# An antibody Fv against a Paramecium MSP domain-containing protein

A leucine sits on a surface loop of the target, an MSP domain-containing protein from Paramecium. It offers a nonpolar side chain in a site that also holds lysines and arginines on neighbouring strands. All structures and binding effects described here come from computation, not from measurement.

Target sequence: MIATEQFDCLPIEEVSTMLGSIQMKEYPIFDVQKGVLTKKKVKYHNYDDEEIEIRFECEQSQYCTVNDKVVKIPPKGLDFLRIRILVPSNCQEHQISLTVDAHDKQTGLIKQKIIFKLNVVNP

Starting Fv: VH: QVQLVQSGAEVKKPGSSVKVSCKASGYTSPDPVVSWVRQAPGQGLEYLGIILFGNGVTNYNEKFKGRVTITADKSTSTAYMELSSLRSEDTAVYYCARDGEEDDDYDSLFDVWGQGTMVTVSS VL: DVVMTQSPLSLPVTLGQPASISCRSSQSLLNSDGDEVLYWFQQRPGQSPRRLIYKASNRDSGVPDRFSGSGSGTDFTLKISRVEAEDVGVYYCMQTRTAPYTFGQGTKLEIK

Structure prediction before any mutation:
């Protein structure tokens, strides 16, 4: 069994709630090794009947980068949020919460906030 | 096709510093990830550190803490490694290597290497 | 730091015969995603290293199928089923489970 994909998909299990018009999605905690680049991806669904354009932005940019280009998602289609995480070896935190904002380019509003919880491990 | 092209050989005196460049081309994303590795003559490979172009975050091998600085210039797609307070044991070939490509589901960790830059430290 | 120990350090082989290189780590290389984060590189004389195997057992595109990687946990092996003249060089394993990334000492493969 040979795996060719190198971003690990996070489990589908997430908590979804609404805060006004903003959908809040939270994923289960996962381990991040200090000083090691960690790559994760999650599905982002377009449930609308029209194409959407999403710009992702990590609020804690000191720990992560995300898709640097606008993601265009066809009606009823999907694409991926891709997140690269590097927690420096000198970091003192044992847990880090990352929030990724999904900006709807057409409306200029945040459509979703996607939350990742990191268990920062050291060997 | 991804390529990493490094600056030319350097001869340095003890106590000085050296700055080696690594220009990346052929990337599909503007935010590459680059690592640095060295190899003393007749010896094995030694990891120095990593930089994410997207946020400028670095992580260094603690062995070189205080002496190594890794930077990136996104406008020229160039990473730099500067090693200060040079000693004769810093004589080595210095390599840059790819450590993750944005939007690539392929494991790109160290799959492309620069040609190497010989740094000779002599009194 | 994770210590990576290769054996043998010198490996003379007759053309057309198999070769086997062992790499042992001082701790498990299995990460929380279920990947064995162990990599193999070949360095031909006078050249930069070239990746052969990623994540213990996955052969890179363009690497001949006579190369294979196996192992788990702390014990890993690179095999060459039929050694060819172009296989001369030094072979390194590397781990990325824990920072700093560390390499084995290298195994010099020679045709005897």
């Amino acid at each position: 069994m040979i795996a060719t994909e190198q971003f690990d998909c996070l489990p589908i299990e997430e908590v979804s709630t609404m805060l006004g018009s903003i959908q809040m999605k939270e994923y289960p905690i996962f381990d991040v090794q200090k000083g090691v680049l960690t790559k994760k991806k999650v599905k982002y669904h377009n449930y609308d009947d029209e194409e959407i354009e999403i710009r992702f932005e990590c609020e804690q940019s000191q720990y992560c980068t995300v898709n640097d280009k606008v993601v265009k998602i066809p009606p009823k289609g999907l694409d991926f949020l891709r997140i690269r995480i590097l927690v420096p070896s000198n970091c003192q935190e044992h847990q880090i919460s990352l929030t990724v904002d999904a900006h709807d380019k057409q409306t200029g509003l945040i459509k979703q906030k996607i939350i990742f919880k990191l268990n920062v491990v050291n060997p | 096709q991804v390529q990493l092209v490094q600056s030319g050989a350097e001869v340095k005196k003890p106590g000085s510093s050296v700055k080696v460049s690594c220009k990346a081309s052929g990337y599909t994303s503007p935010d590459p990830v680059v690592s640095w590795v060295r190899q003393a003559p007749g010896q094995g490979l030694e990891y120095l550190g990593i930089i994410l172009f997207g946020n400028g975050v670095t992580n260094y091998n603690e062995k070189f803490k205080g002496r190594v600085t890794i930077t990136a210039d996104k406008s020229t797609s160039t990473a730099y490694m500067e090693l200060s307070s040079l000693r004769s044991e810093d004589t080595a070939v210095y390599y840059c290597a790819r450590d993750g490509e944005e939007d690539d589901d392929y494991d790109s960790l160290f799959d492309v290497w620069g040609q190497g830059t010989m740094v000779t430290v002599s009194s | 730091d994770v210590v990576m120990t290769q054996s043998p350090l010198s490996l003379p082989v007759t053309l057309g015969q198999p070769a086997s290189i062992s790499c042992r780590s001082s701790q498990s290389l299995l990460n929380s995603d279920g990947d064995e984060v162990l990599y193999w590189f070949q360095q031909r004389p006078g050249q930069s290293p070239r990746r052969l195997i990623y994540k213990a057992s996955n052969r890179d595109s363009g690497v001949p199928d006579r190369f294979s990687g196996s192992g788990s946990g702390t014990d890993f092996t690179l095999k060459i089923s039929r050694v060819e003249a172009e296989d001369v060089g030094v072979y390194y394993c590397m781990q990325t489970r824990t920072a700093p990334y560390t390499f084995g000492q290298g195994t010099k493969l020679e045709i005897k």

Binder residues carry the prefix H: for the heavy chain or L: for the light chain, and target residues have no prefix. Numbering runs sequentially along each chain rather than following an antibody scheme.

In the starting model, H:V33 and H:L52 lie against that leucine, L37. Acidic residues of CDR-H3 pair with K41, R82 and R84, while CDR-L3 meets Q33, G35, V36 and P123.

## Design 1: L:N58→I

The mutation L:N58→I, in CDR-L2, greatly reduces predicted binding. The asparagine makes no lasting contact with the target, yet with isoleucine the Fv cannot be placed reliably. The contacts do not explain the loss, and the starting design is retained.

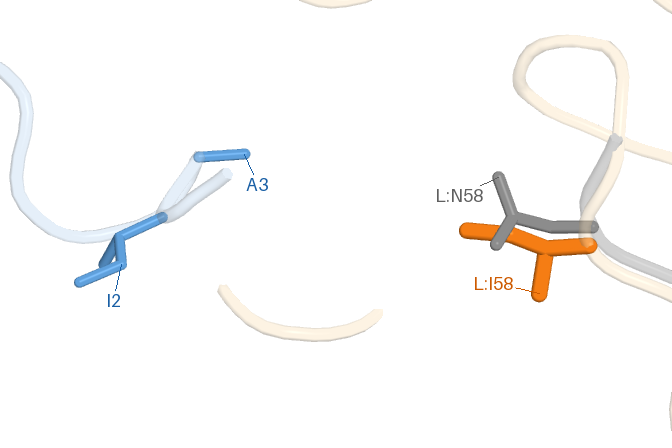
L:N58→I is shown with the old side chain in gray, the new one in orange, and target residues I2 and A3 in blue. These views use one predicted model apiece and draw its polar contacts as dashes; only those that persist from model to model count as bonds in the text.

## Design 2: L:T98→S

With L:T98→S in CDR-L3, predicted affinity increases. Both side chains rest against P123. Serine keeps the hydroxyl but lacks threonine's methyl group, so an unbranched residue may fit the loop more easily. This becomes the best design so far.

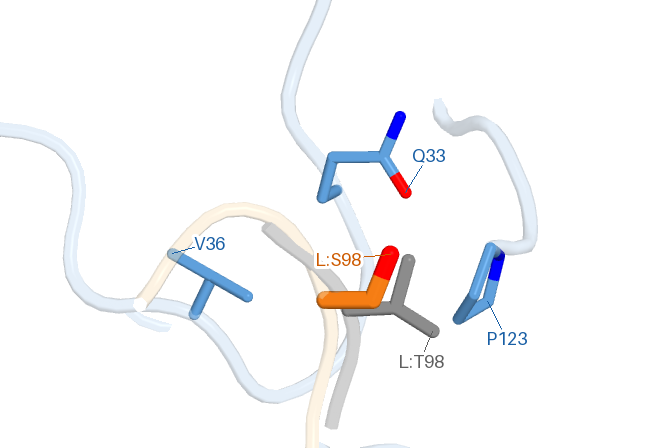
L:T98→S is shown with target residues Q33, V36 and P123.

## Design 3: L:Y101→F

L:Y101→F gives a much poorer predicted binder and is not kept. The CDR-L3 tyrosine lies against V36, whereas the phenylalanine variant has no dependable binding geometry. Only the hydroxyl is removed, which suggests that this position has a polar role as well as a packing role.

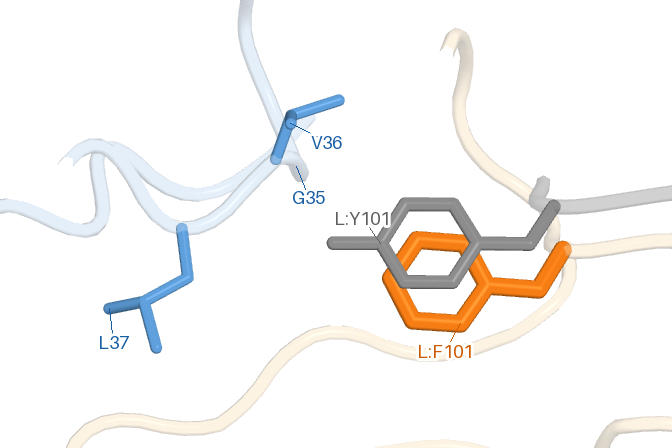
L:Y101→F appears beside target residues G35, V36 and L37.

## Design 4: L:R97→P

The predicted effect of L:R97→P, also in CDR-L3, is strongly negative. In the best design so far the arginine only grazes Q33 and V36, and with proline the whole arrangement becomes uncertain. Proline restricts the backbone and removes an amide hydrogen, so a distorted loop is a plausible cause. Arginine stays.

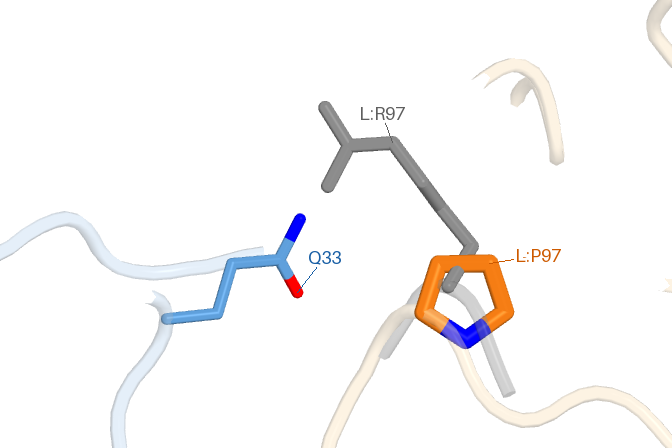
L:R97→P is drawn with target residue Q33.

## Design 5: H:I50→L

Predicted affinity is far lower with H:I50→L in CDR-H2. Isoleucine presses against L37, but the leucine variant yields no trustworthy complex. The two residues are isomers that differ in where they branch, so shape appears to matter here beyond hydrophobicity. Isoleucine is retained.

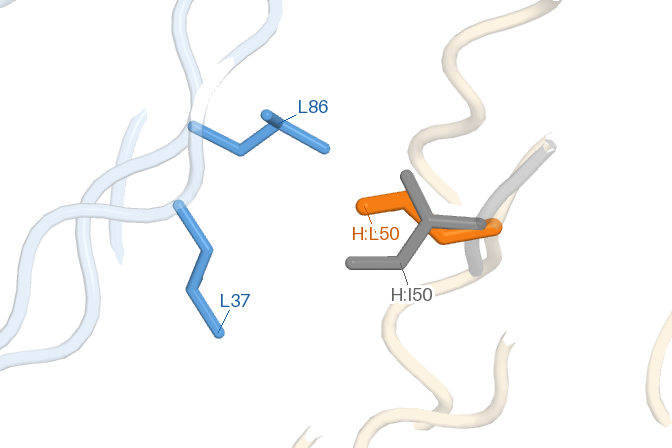
H:I50→L is laid onto the earlier design's pose, with target residues L37 and L86.

## Design 6: H:V33→E

H:V33→E, in CDR-H1, sharply reduces predicted binding and is set aside. The valine lightly touches L37 and R84, and the glutamate variant cannot be positioned with confidence. A carboxylate could in principle pair with R84, but the cost of placing a charge beside nonpolar L37 may outweigh that attraction.

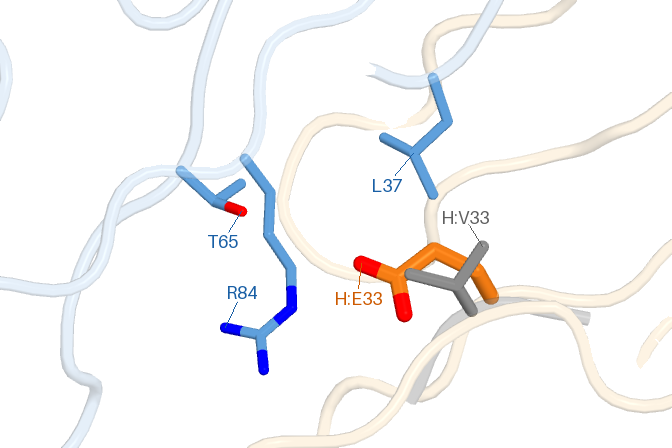
H:V33→E is shown among target residues L37, T65 and R84.

## Design 7: H:N59→M

Predicted affinity decreases steeply with H:N59→M. This CDR-H2 asparagine sits against G35 and L86 and hydrogen-bonds to both the backbone and the side chain of S89. Methionine holds no steady contact, and the Fv adopts a different pose. The amide probably helps fix the binder's orientation, and it is kept.

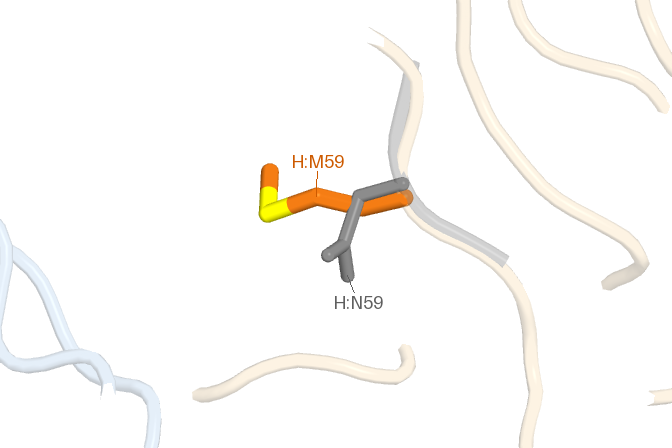
H:N59→M is shown with the old binder laid onto the new pose, where no target residue is close enough to draw.

## Design 8: H:P32→Q and H:E102→D

Together, H:P32→Q in CDR-H1 and H:E102→D in CDR-H3 greatly improve predicted binding. Neither residue at H:32 engages the target consistently. H:E102, paired with R84 in the starting model, has no stable contact in design 2, and the shorter aspartate only brushes R84. Elsewhere, H:V57 gains packing against P88.

These small contact changes hardly explain so large a gain. The loops may settle differently, but neither mutation can be credited alone. Both are carried forward in the best design so far.

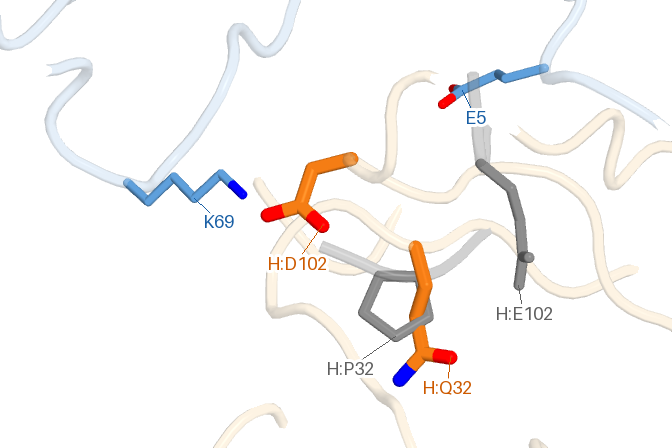
H:E102→D and H:P32→Q are shown with target residues E5 and K69, with the old binder laid onto the new pose.

## Design 9: H:D99→Y

H:D99→Y, in CDR-H3, makes a poorer predicted binder. Aspartate touches L37 and forms a salt bridge with K39. Tyrosine lies against both but has no charge to offer the lysine. Although H:D31 gains a backbone hydrogen bond to R84, the lost ion pair seems to count for more, and aspartate stays.

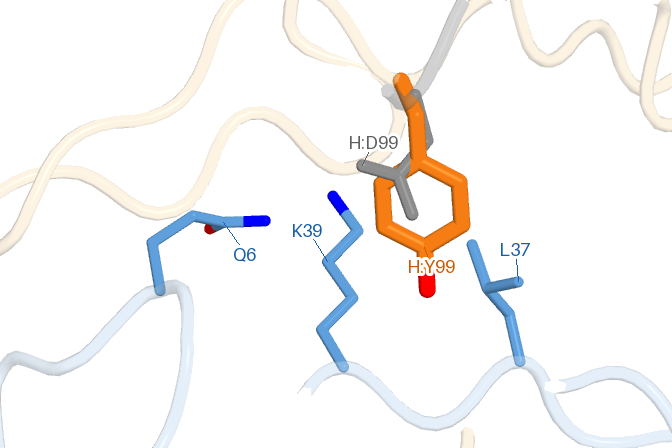
H:D99→Y appears with target residues Q6, L37 and K39.

## Design 10: H:D31→K and H:V57→L

Combining H:D31→K in CDR-H1 with H:V57→L in CDR-H2 has a strongly negative predicted effect. The charge reversal trades a salt bridge with R84 for a hydrogen bond to the V66 backbone and contact with D68. At H:57, leucine keeps Q62 and L86 but exchanges P88 for Y63.

Contacts also form elsewhere: H:V33 with R84, H:N59 with L86, and a salt bridge from H:D105 to K41. They do not compensate. Either mutation could be responsible, and neither is kept.

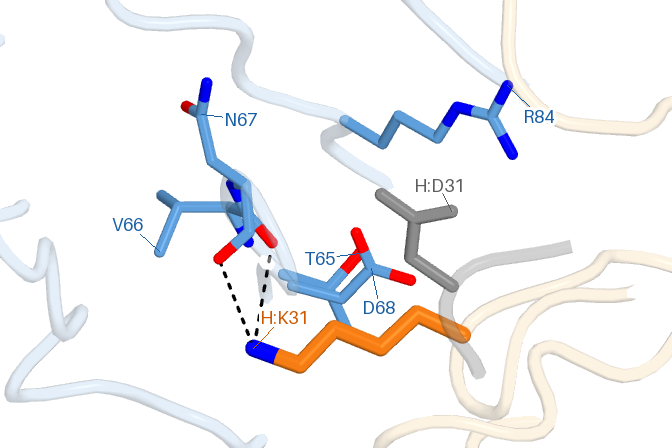
H:D31→K is shown with target residues T65, V66, N67, D68 and R84.

## Design 11: H:L52→K and H:N55→K

Predicted binding is severely reduced by the CDR-H2 pair H:L52→K and H:N55→K. The leucine covers L37 and L86, while the asparagine meets T65 and hydrogen-bonds to the S61 backbone. In the variant the Fv sits differently, with H:K52 lacking a regular partner and H:K55 resting on I12. Added positive charge probably suits neither the nonpolar patch nor its basic surroundings. Both mutations are dropped.

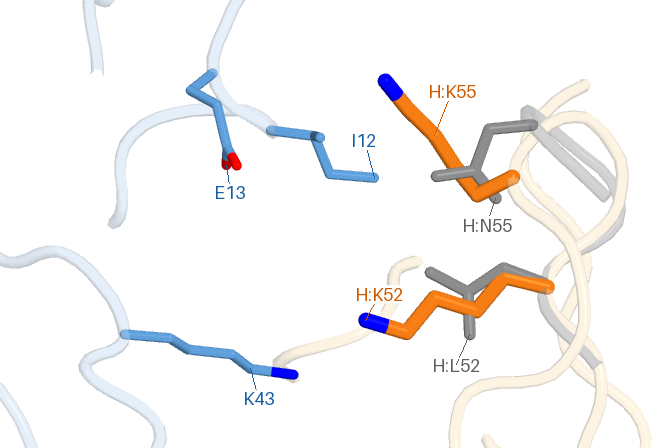
H:N55→K and H:L52→K are shown with target residues I12, E13 and K43, with the old binder laid onto the new pose.

## Design 12: L:S98→G

L:S98→G leaves predicted binding essentially unchanged. Serine rests on P123, whereas glycine only skims V36 and P123, and H:N59 gains contact with L86. Read alongside design 2, this suggests that avoiding threonine's branch matters more than having a hydroxyl. Serine remains.

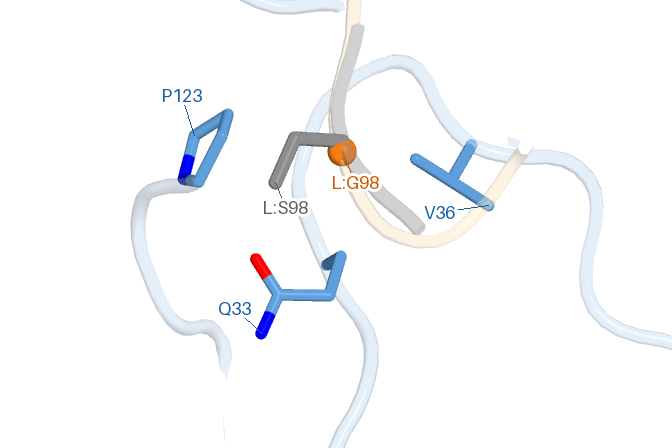
L:S98→G is drawn with target residues Q33, V36 and P123.

## Design 13: L:S32→T

The predicted effect of L:S32→T, in CDR-L1, is about neutral. Threonine turns a glancing contact with target D31 into fuller packing, but an extra methyl group presumably has little to offer a charged partner. Design 8 is still the best design so far.

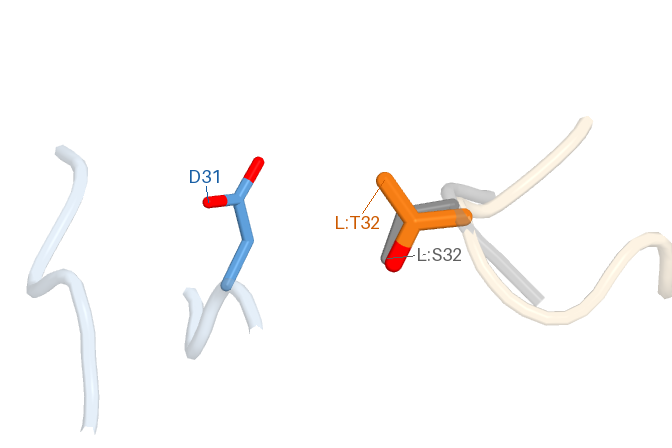
L:S32→T appears beside target residue D31.

## Design 14: H:P30→T and H:E101→D

Predicted affinity is higher with H:P30→T in CDR-H1 and H:E101→D in CDR-H3. The proline lies against D68, while threonine makes only light contact with D68 and R84. At H:101, glutamate scarcely reaches R84, but aspartate forms a salt bridge with it and packs against R82. In addition, H:D103 pairs with R82, and L:R97 hydrogen-bonds to Q33.

The shorter acid may align CDR-H3 better with the arginines, although its effect cannot be separated from that of replacing the proline. The pair gives the new best design so far.

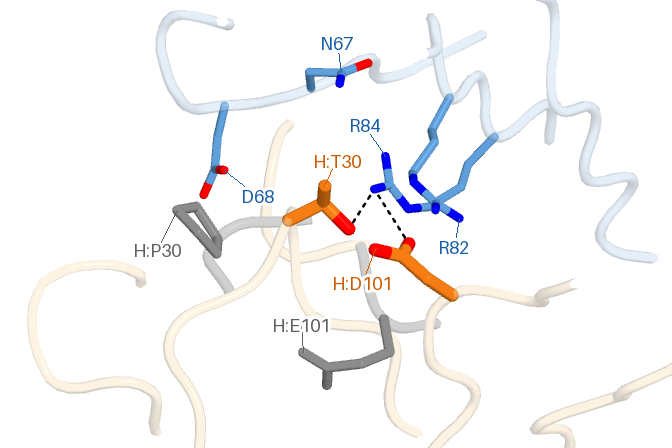
H:E101→D and H:P30→T are shown with target residues N67, D68, R82 and R84, with the old binder laid onto the new pose.

## Design 15: H:L52→Q and H:D104→W

H:L52→Q in CDR-H2, together with H:D104→W in CDR-H3, gives a far poorer predicted binder. Glutamine keeps contact with L86 and hydrogen-bonds to T65 and the R84 backbone, but it leaves L37. Tryptophan lies against R82 and R84, giving up the aspartate's salt bridge with K41.

Elsewhere, H:D31 gains a hydrogen bond to T65 and escapes the like charge of D68. However, hydrogen bonds from H:N59 to the S89 backbone and from the H:G100 backbone to K39 disappear. The new contacts seem to be worth less than those they displace, and neither mutation is kept.

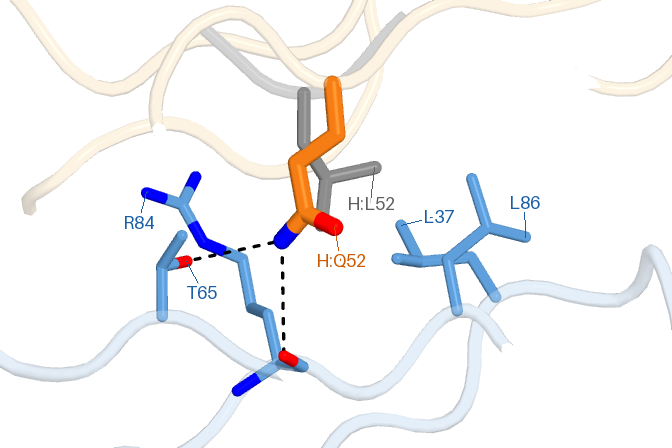
H:L52→Q is shown among target residues L37, T65, R84 and L86.

## Design 16: H:L52→F and H:D101→S

With H:L52→F and H:D101→S, predicted affinity decreases greatly. The original residues cover L37 and L86 and engage R82 and R84, respectively, and no reliable complex emerges without them. Phenylalanine may be too bulky for the leucine's place, and serine cannot form the R84 salt bridge. Either could account for the loss, and both are discarded.

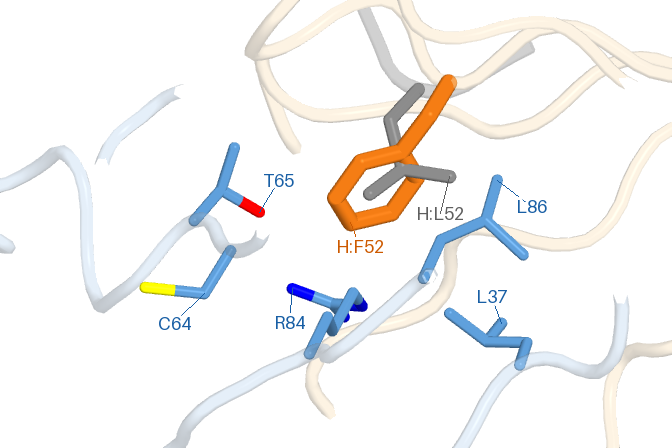
H:L52→F is drawn with target residues L37, C64, T65, R84 and L86.

## What the target wants from a binder

Design 14 is the best overall and a far better predicted binder than the starting Fv. It carries H:P30→T, H:P32→Q, H:E101→D, H:E102→D and L:T98→S.

Final Fv: VH: QVQLVQSGAEVKKPGSSVKVSCKASGYTSTDQVVSWVRQAPGQGLEYLGIILFGNGVTNYNEKFKGRVTITADKSTSTAYMELSSLRSEDTAVYYCARDGDDDDDYDSLFDVWGQGTMVTVSS VL: DVVMTQSPLSLPVTLGQPASISCRSSQSLLNSDGDEVLYWFQQRPGQSPRRLIYKASNRDSGVPDRFSGSGSGTDFTLKISRVEAEDVGVYYCMQTRSAPYTFGQGTKLEIK

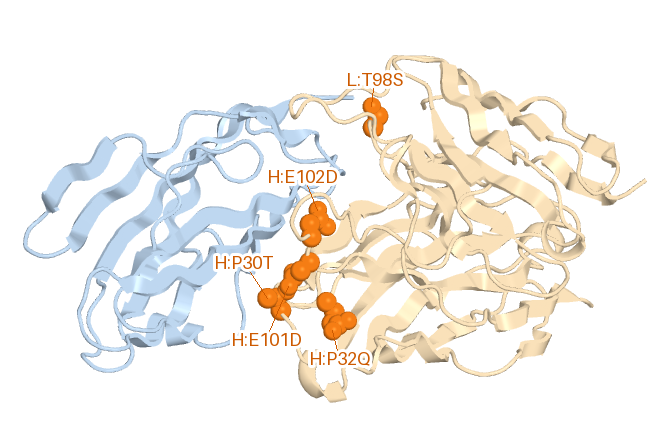
The final complex is shown with the target in pale blue, the binder in pale orange, and side chains that differ from the start as orange spheres.

The predictions favor aliphatic side chains of matching shape over L37 and L86, supplied here by H:V33, H:I50, H:L52 and H:V57. Around this patch they favor polar groups that reach the target backbone: the amides of H:N55 and H:N59 at S61 and S89, and the hydroxyl of L:Y101 at L37. On the light chain, L:R97 hydrogen-bonds to Q33, L:D33 pairs with K40, and a small unbranched residue suits L:98.

For the basic strands, the predictions favor an aspartate-rich CDR-H3. In the final model, H:D99 and H:D102 pair with K39, H:D101 with R84, H:D103 with R82 and H:D104 with K41.

The computed outcomes argue against putting charge on the leucine patch, trading salt bridges for aromatic bulk, or placing proline at L:97, although some of this evidence comes from paired mutations. They also discourage seemingly mild changes at H:I50 and L:Y101, where moving a branch or removing a hydroxyl is enough to reduce predicted binding greatly.